A nanobody against the cellobiose-specific PTS IIA component of Spiroplasma

We begin with a nanobody of 113 residues, seated against the helices of its target, the cellobiose-specific IIA component of a Spiroplasma PTS system. Every structure and binding effect I describe is predicted by computation, not measured at the bench.

Here is the target: MNKEKLEEISMGLISNSGMAKSSAMMAIQAAKEKKWSEADQLIKEAQESLATAGQIHMEVIAEEAKGNPINFSPLYMHSEDQMITAQLAVEMAVEIIYLHKNK

And here is the starting nanobody: QVQLVESGGGLVQPGRSLRLSCAASGYIFSVVNMAWYRQAPGKQRELVASIFDDGWTYYADSVKGRFTISRDNGKNTVYLQMNSLKPEDTAVYYCNVNHNDYWGQGTQVTVSS

Backbone model:
Amino acid sequence: MNKEKLEEISMGLISNSGMAKSSAMMAIQAAKEKKWSEADQLIKEAQESLATAGQIHMEVIAEEAKGNPINFSPLYMHSEDQMITAQLAVEMAVEIIYLHKNK
Amino acid sequence: QVQLVESGGGLVQPGRSLRLSCAASGYIFSVVNMAWYRQAPGKQRELVASIFDDGWTYYADSVKGRFTISRDNGKNTVYLQMNSLKPEDTAVYYCNVNHNDYWGQGTQVTVSS
């Protein structure tokens, strides 16, 4: 995988992970205001962004499986950190919203 | 409403400095990644620098050692300190959130004798 492609992948991971985390945090805010429909829609958008990030990430996994490992890239490593932390943020947001709905 | 407002551009001589600012609204600023991009006439927009929500920074090779990105979460603002400016740095500079496809008007930087 060339450097330009890996940078493109890294930006796609960061963009979709950032959108997911932002939507999840906004969903929590909506739930605090009892805007349940808005909170649910924001979680759905967050989950869609995570799904897109996962699809992009699979391109790297597929290249590794073909014996084409990526070169060392701190940007790519940080993009994976962004994806994993965004996934946790969405999972936690779902639980926090559940608690607000079931008080 | 989301809004990005870039400022601080101008016409300067090579070797001089500029400091760009970008005010971002409509976001929970502390959880977003911020970036500066630039676009010269007839060229594609290119990444200049990023600063992540945890403070980690990334720079394009062409600007390393000359440019510094920073953020002030209390003011919802990201900065780009541009030192040792070259004619090749001439472009419209845009701030950006989460490397997404939303763009403000940008601020023009022109480096010329």

Numbering runs sequentially along each chain, not by an antibody scheme. In the binder's CDR1, I28 and V31 rest on target M25, and N33 hydrogen-bonds to target Q82. In CDR2, F52, W56 and Y58 cover target I14, P74, L75 and H78, while D53 pairs with target K21. From CDR3, N98 and H99 meet the target helix between M11 and G18. The framework joins in, with L47 on target M11 and D61 on target K3.

Our first candidate combines D53S and H99D, and the predicted effect is strongly unfavorable for binding. Binder D53 had a salt bridge to target K21 and a hydrogen bond to Q82, while H99 lay against target M11 and I14. Now no reliable pose emerges, and we cannot divide the blame.

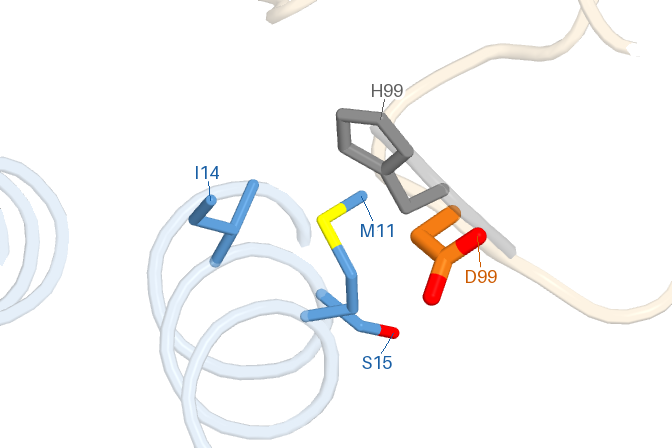
H99D beside target M11, I14 and S15, with the old side chain gray, the new one orange and target residues blue. Throughout, dashed lines are the polar contacts of just the one model drawn; the text goes by what most predictions agree on, which may be fewer bonds.

Our calculations indicate that F29H, in CDR1, strongly disfavors complex formation. The phenylalanine had no consistent target contact. The histidine reaches target M26, but the binder shifts, pulling I28 and V31 off target M25 and breaking the bond from N33 to target Q82.

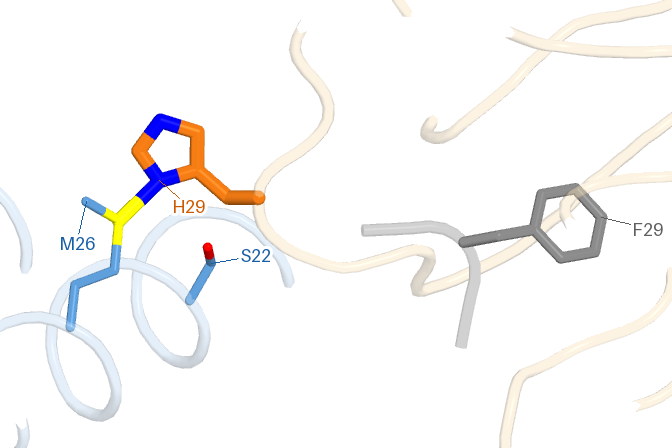
F29H near target S22 and M26, with the old binder laid onto the new pose.

Should Y58F be made, recognition of the target is expected to stay about the same. Removing the hydroxyl costs a hydrogen bond to target E7, but the ring still lies on L75, so that bond seems dispensable. We keep the starting design.

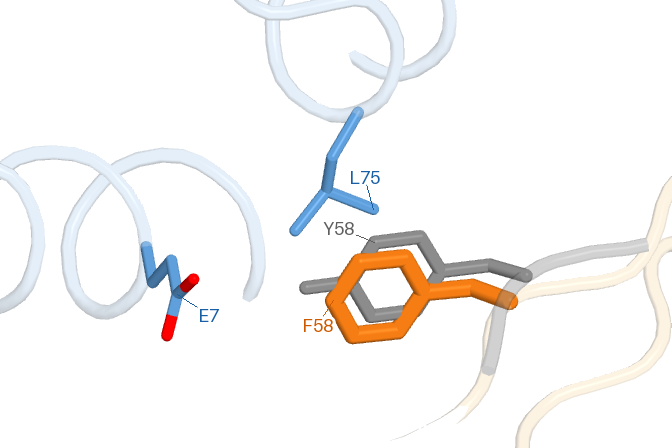
Y58F with target E7 and L75.

For D53L, the modelled effect on binding is very unfavorable. Leucine can neither pair with target K21 nor hydrogen-bond to Q82, and the complex has no dependable pose. This polar spot apparently needs a polar partner.

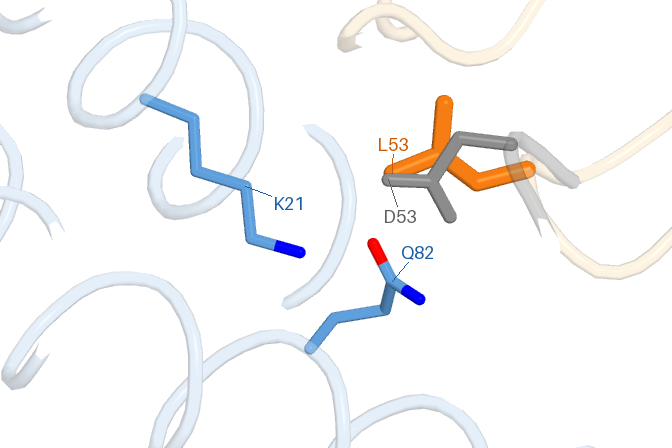
D53L with target K21 and Q82.

D54N together with H99F is calculated to work heavily against complex formation. Binder D54 only grazed target H78, whereas H99 touched M11 and I14 and bonded through its backbone to S15. Without a trustworthy pose, either substitution could be responsible.

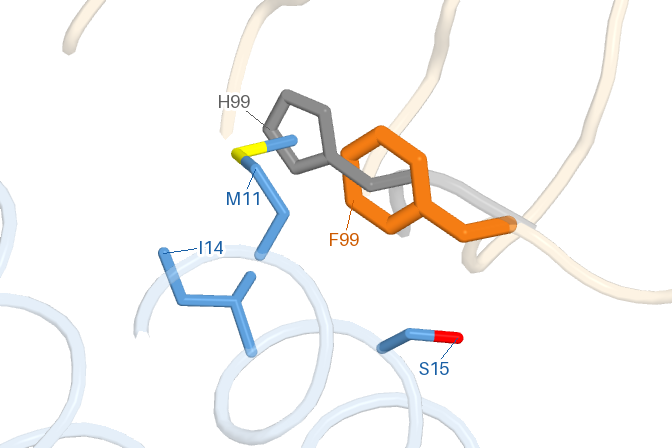
H99F with target M11, I14 and S15.

With I28T, predicted recognition deteriorates. Threonine still touches target M25, but this smaller, more polar residue is probably a poorer match for methionine. The salt bridge from binder D61 to target K3 also disappears.

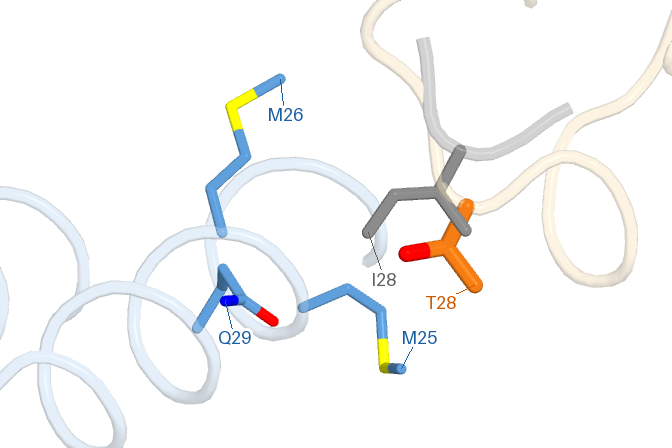
I28T with target M25, M26 and Q29.

The next candidate pairs D53S with W56F, and its computed effect on binding is unfavorable. Serine gives up the bonds to target K21 and Q82, and the smaller ring at 56 keeps target P74 and H78 but leaves L75. Given D53L, I suspect the missing aspartate, though this pair cannot prove it.

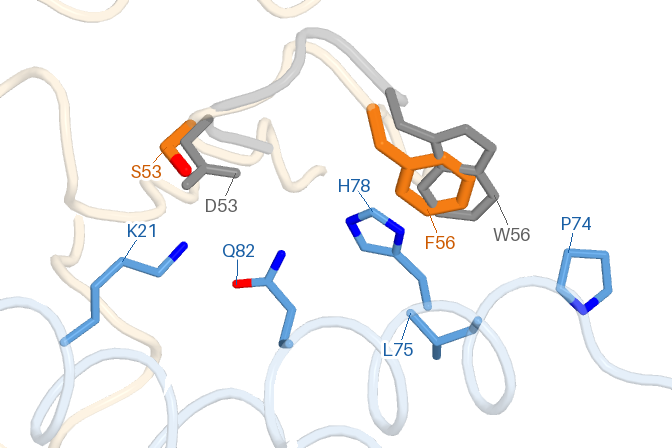
D53S and W56F with target K21, P74, L75, H78 and Q82.

Our calculations indicate that F52L with W56F favors complex formation. Binder L52 keeps the old contacts with target I14, H78 and Q82, F56 covers P74, L75 and H78, and binder D54 gains a hydrogen bond to H78. Perhaps the smaller side chains let CDR2 settle more comfortably. We carry both forward in the best design so far.

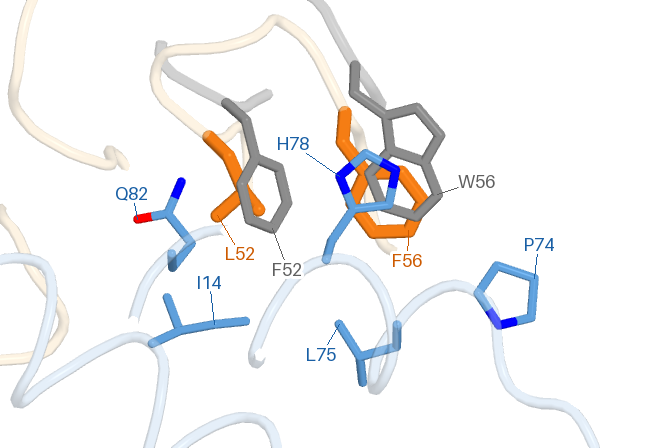
F52L and W56F with target I14, P74, L75, H78 and Q82.

Should we add N98D, recognition is predicted to decline. Aspartate gains a hydrogen bond to target S22 but loses the one to the backbone of G18, plausibly because it lacks asparagine's amide donor. Binder V31 also moves from target M25 to K21.

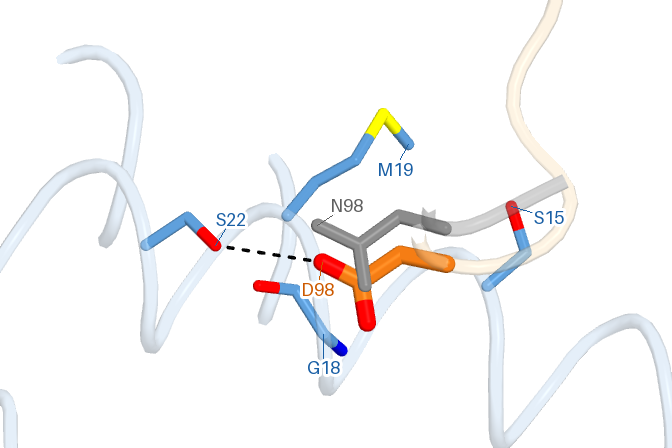
N98D with target S15, G18, M19 and S22.

For N33F, the predicted effect is severely unfavorable for binding. The asparagine sat against target I14 and hydrogen-bonded to Q82. A bulky ring cannot make that bond and may not fit, and no convincing pose remains.

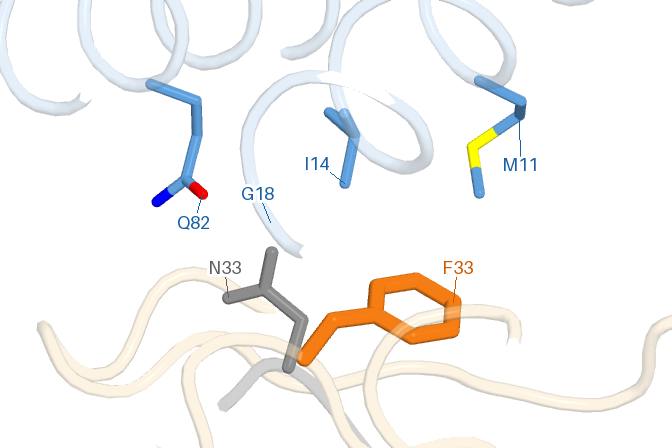
N33F near target M11, I14, G18 and Q82, with the variant laid onto the earlier design's pose.

Y58G, by our calculations, greatly disfavors the complex. Glycine abandons target E7 and L75, and the binder slides, with L52 leaving target H78 and F56 leaving P74. Since phenylalanine was tolerated here, the ring looks like the part that matters.

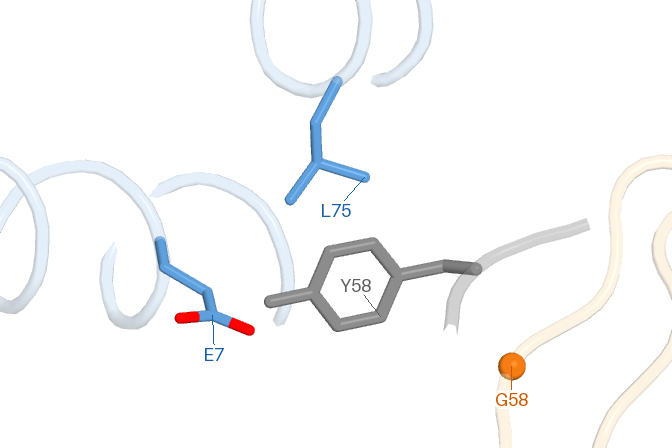
Y58G with target E7 and L75.

If we make the reversal L52F, recognition is expected to worsen. Both residues touch target I14, H78 and Q82, so the contacts do not explain it. But this candidate isolates position 52: alongside F56, leucine is preferred.

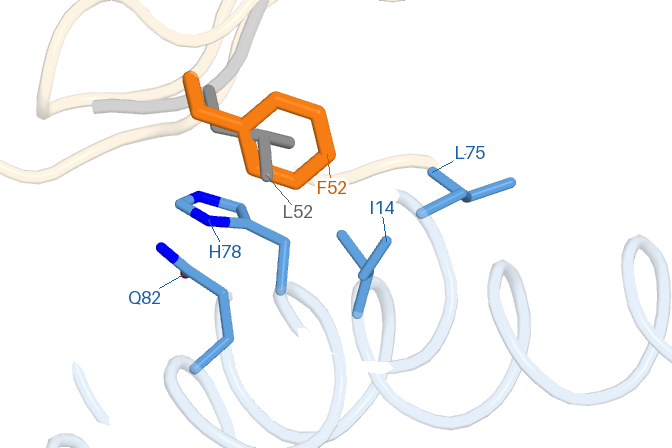
L52F with target I14, L75, H78 and Q82.

F29H, now made on the best design so far, has an unfavorable predicted effect on binding. Histidine takes up contact with target M25 and binder Y27 reaches M26, but I28 and V31 again lose M25. It seems that engaging position 29 displaces more useful neighbors.

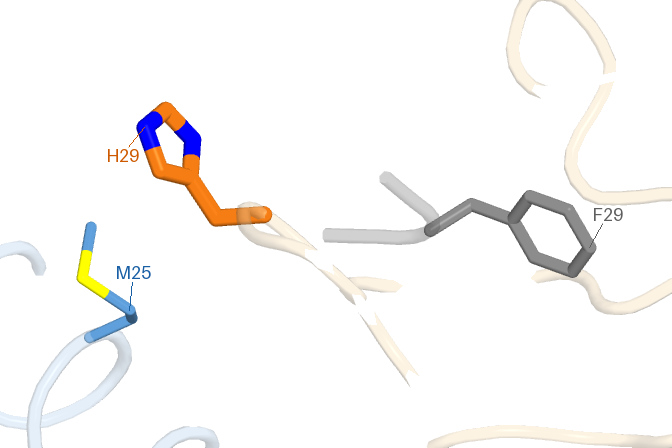
F29H beside target M25, with the old binder laid onto the new pose.

Our calculations indicate that N98S promotes complex formation. Serine barely brushes target S15, surrendering asparagine's bonds to S15 and G18. Binder L52 also loses target Q82, and D54 its bond to H78. In exchange, the backbones of binder I28 and V31 hydrogen-bond to target S22 and K21, respectively. A small residue may let CDR1 settle onto the helix, and we carry it forward.

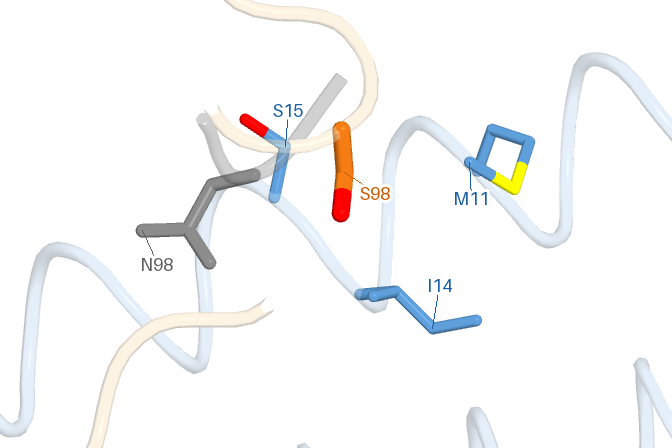
N98S near target M11, I14 and S15, with the old binder laid onto the new pose.

Should Y27M be made, predicted recognition improves. Tyrosine only skimmed target M19 and S22, and methionine only skims S22 and M26. The benefit may be indirect, since binder V97 now packs against target M19. M27 joins the best design so far.

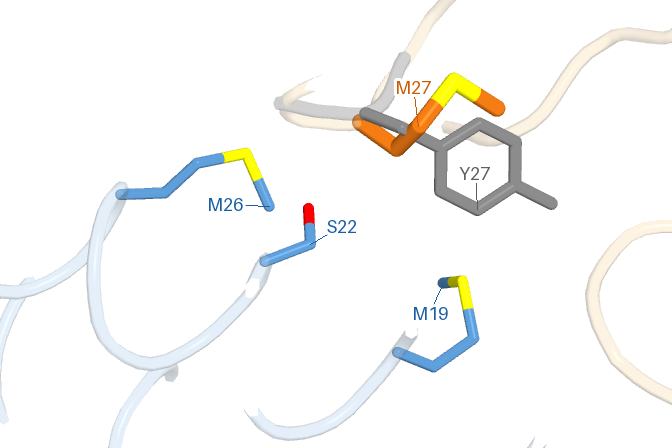
Y27M with target M19, S22 and M26.

For Y58F with H99E, the computed effect is roughly neutral for binding. The ring at 58 stays against target E7 and L75 without its hydrogen bond, and binder L47 loses E7. Glutamate retains histidine's contact with target M11 and bonds to the backbone of G12. We adopt neither substitution.

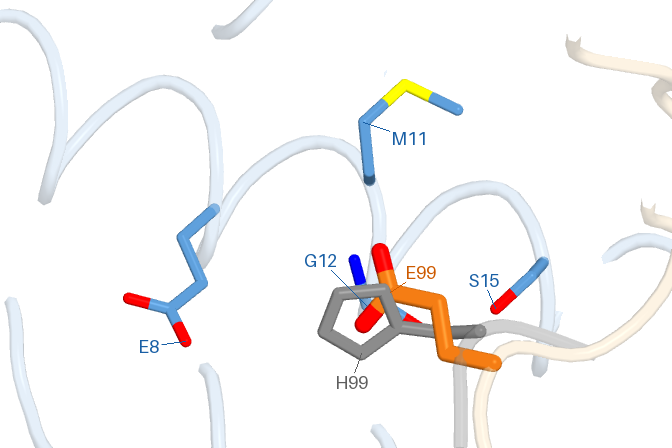
H99E with target E8, M11, G12 and S15.

F56E with S98Y is calculated to disfavor the complex sharply. Glutamate lets go of target P74, L75 and H78. Tyrosine presses on target M11 and S15, where serine made little contact, and binder N33 and V31 lose their hydrogen bonds. Charge on a largely nonpolar patch and bulk at 98 are both plausible causes.

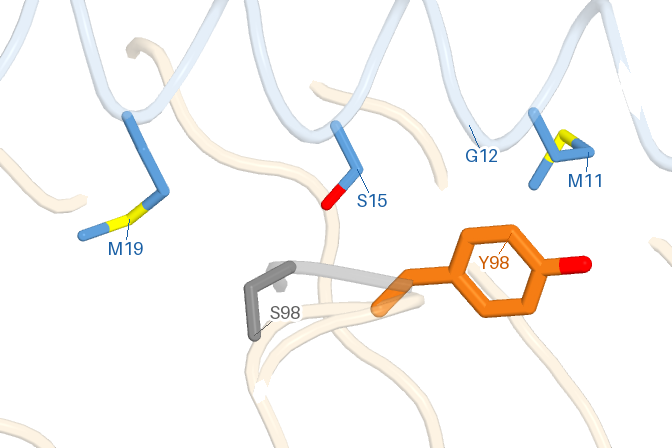
S98Y with target M11, G12, S15 and M19.

Should L52F be made in this newer background, recognition is again expected to deteriorate. The ring adds target L75 and Q82 to leucine's I14 and H78, but binder H99 moves from target M11 and G12 to M19. Broader contact at one position may unsettle another.

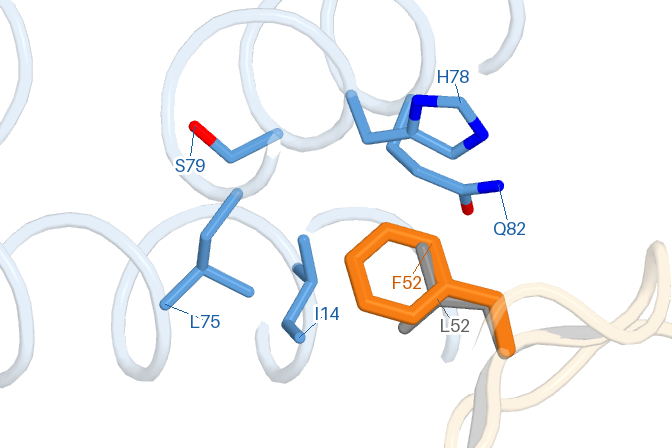
L52F with target I14, L75, H78, S79 and Q82.

The best design overall therefore carries Y27M, F52L, W56F and N98S. It has a confidently modelled interface and is predicted to bind far better than the start.

Here is its sequence: QVQLVESGGGLVQPGRSLRLSCAASGMIFSVVNMAWYRQAPGKQRELVASILDDGFTYYADSVKGRFTISRDNGKNTVYLQMNSLKPEDTAVYYCNVSHNDYWGQGTQVTVSS

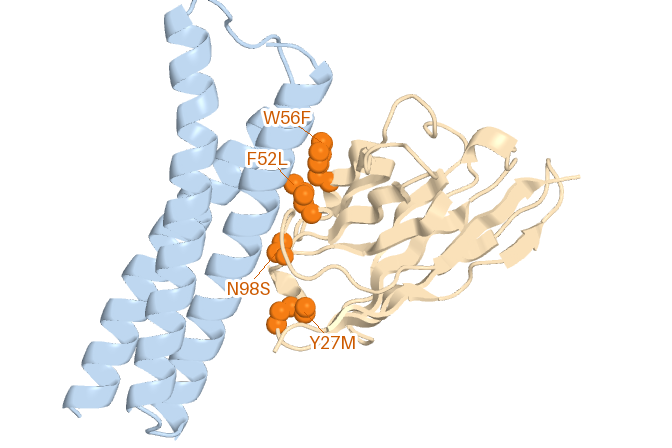
The final complex, with the target pale blue, the binder pale orange and side chains that differ from the start as orange spheres.

So what does this target want from a binder? The predictions favor polar anchors: an aspartate at binder position 53 for target K21 and Q82, and an asparagine at 33 for Q82 and the backbone of I14. Beside them they favor well-fitted hydrophobic cover, with leucine at 52 on target I14 and H78, and aromatic rings at 56 and 58 over the patch around L75. The hydroxyl at 58 appears optional.

They also favor keeping binder I28 and V31 against target K21 through M26, with methionine at 27 and a small serine at 98. Position 99 lies on target M11, where histidine serves and glutamate appears tolerated. The substitutions to avoid, on these predictions, are those that put a large ring at 33, restore phenylalanine at 52, make 53 hydrophobic, strip the ring from 58, or bring in threonine at 28, histidine at 29 or aspartate at 98.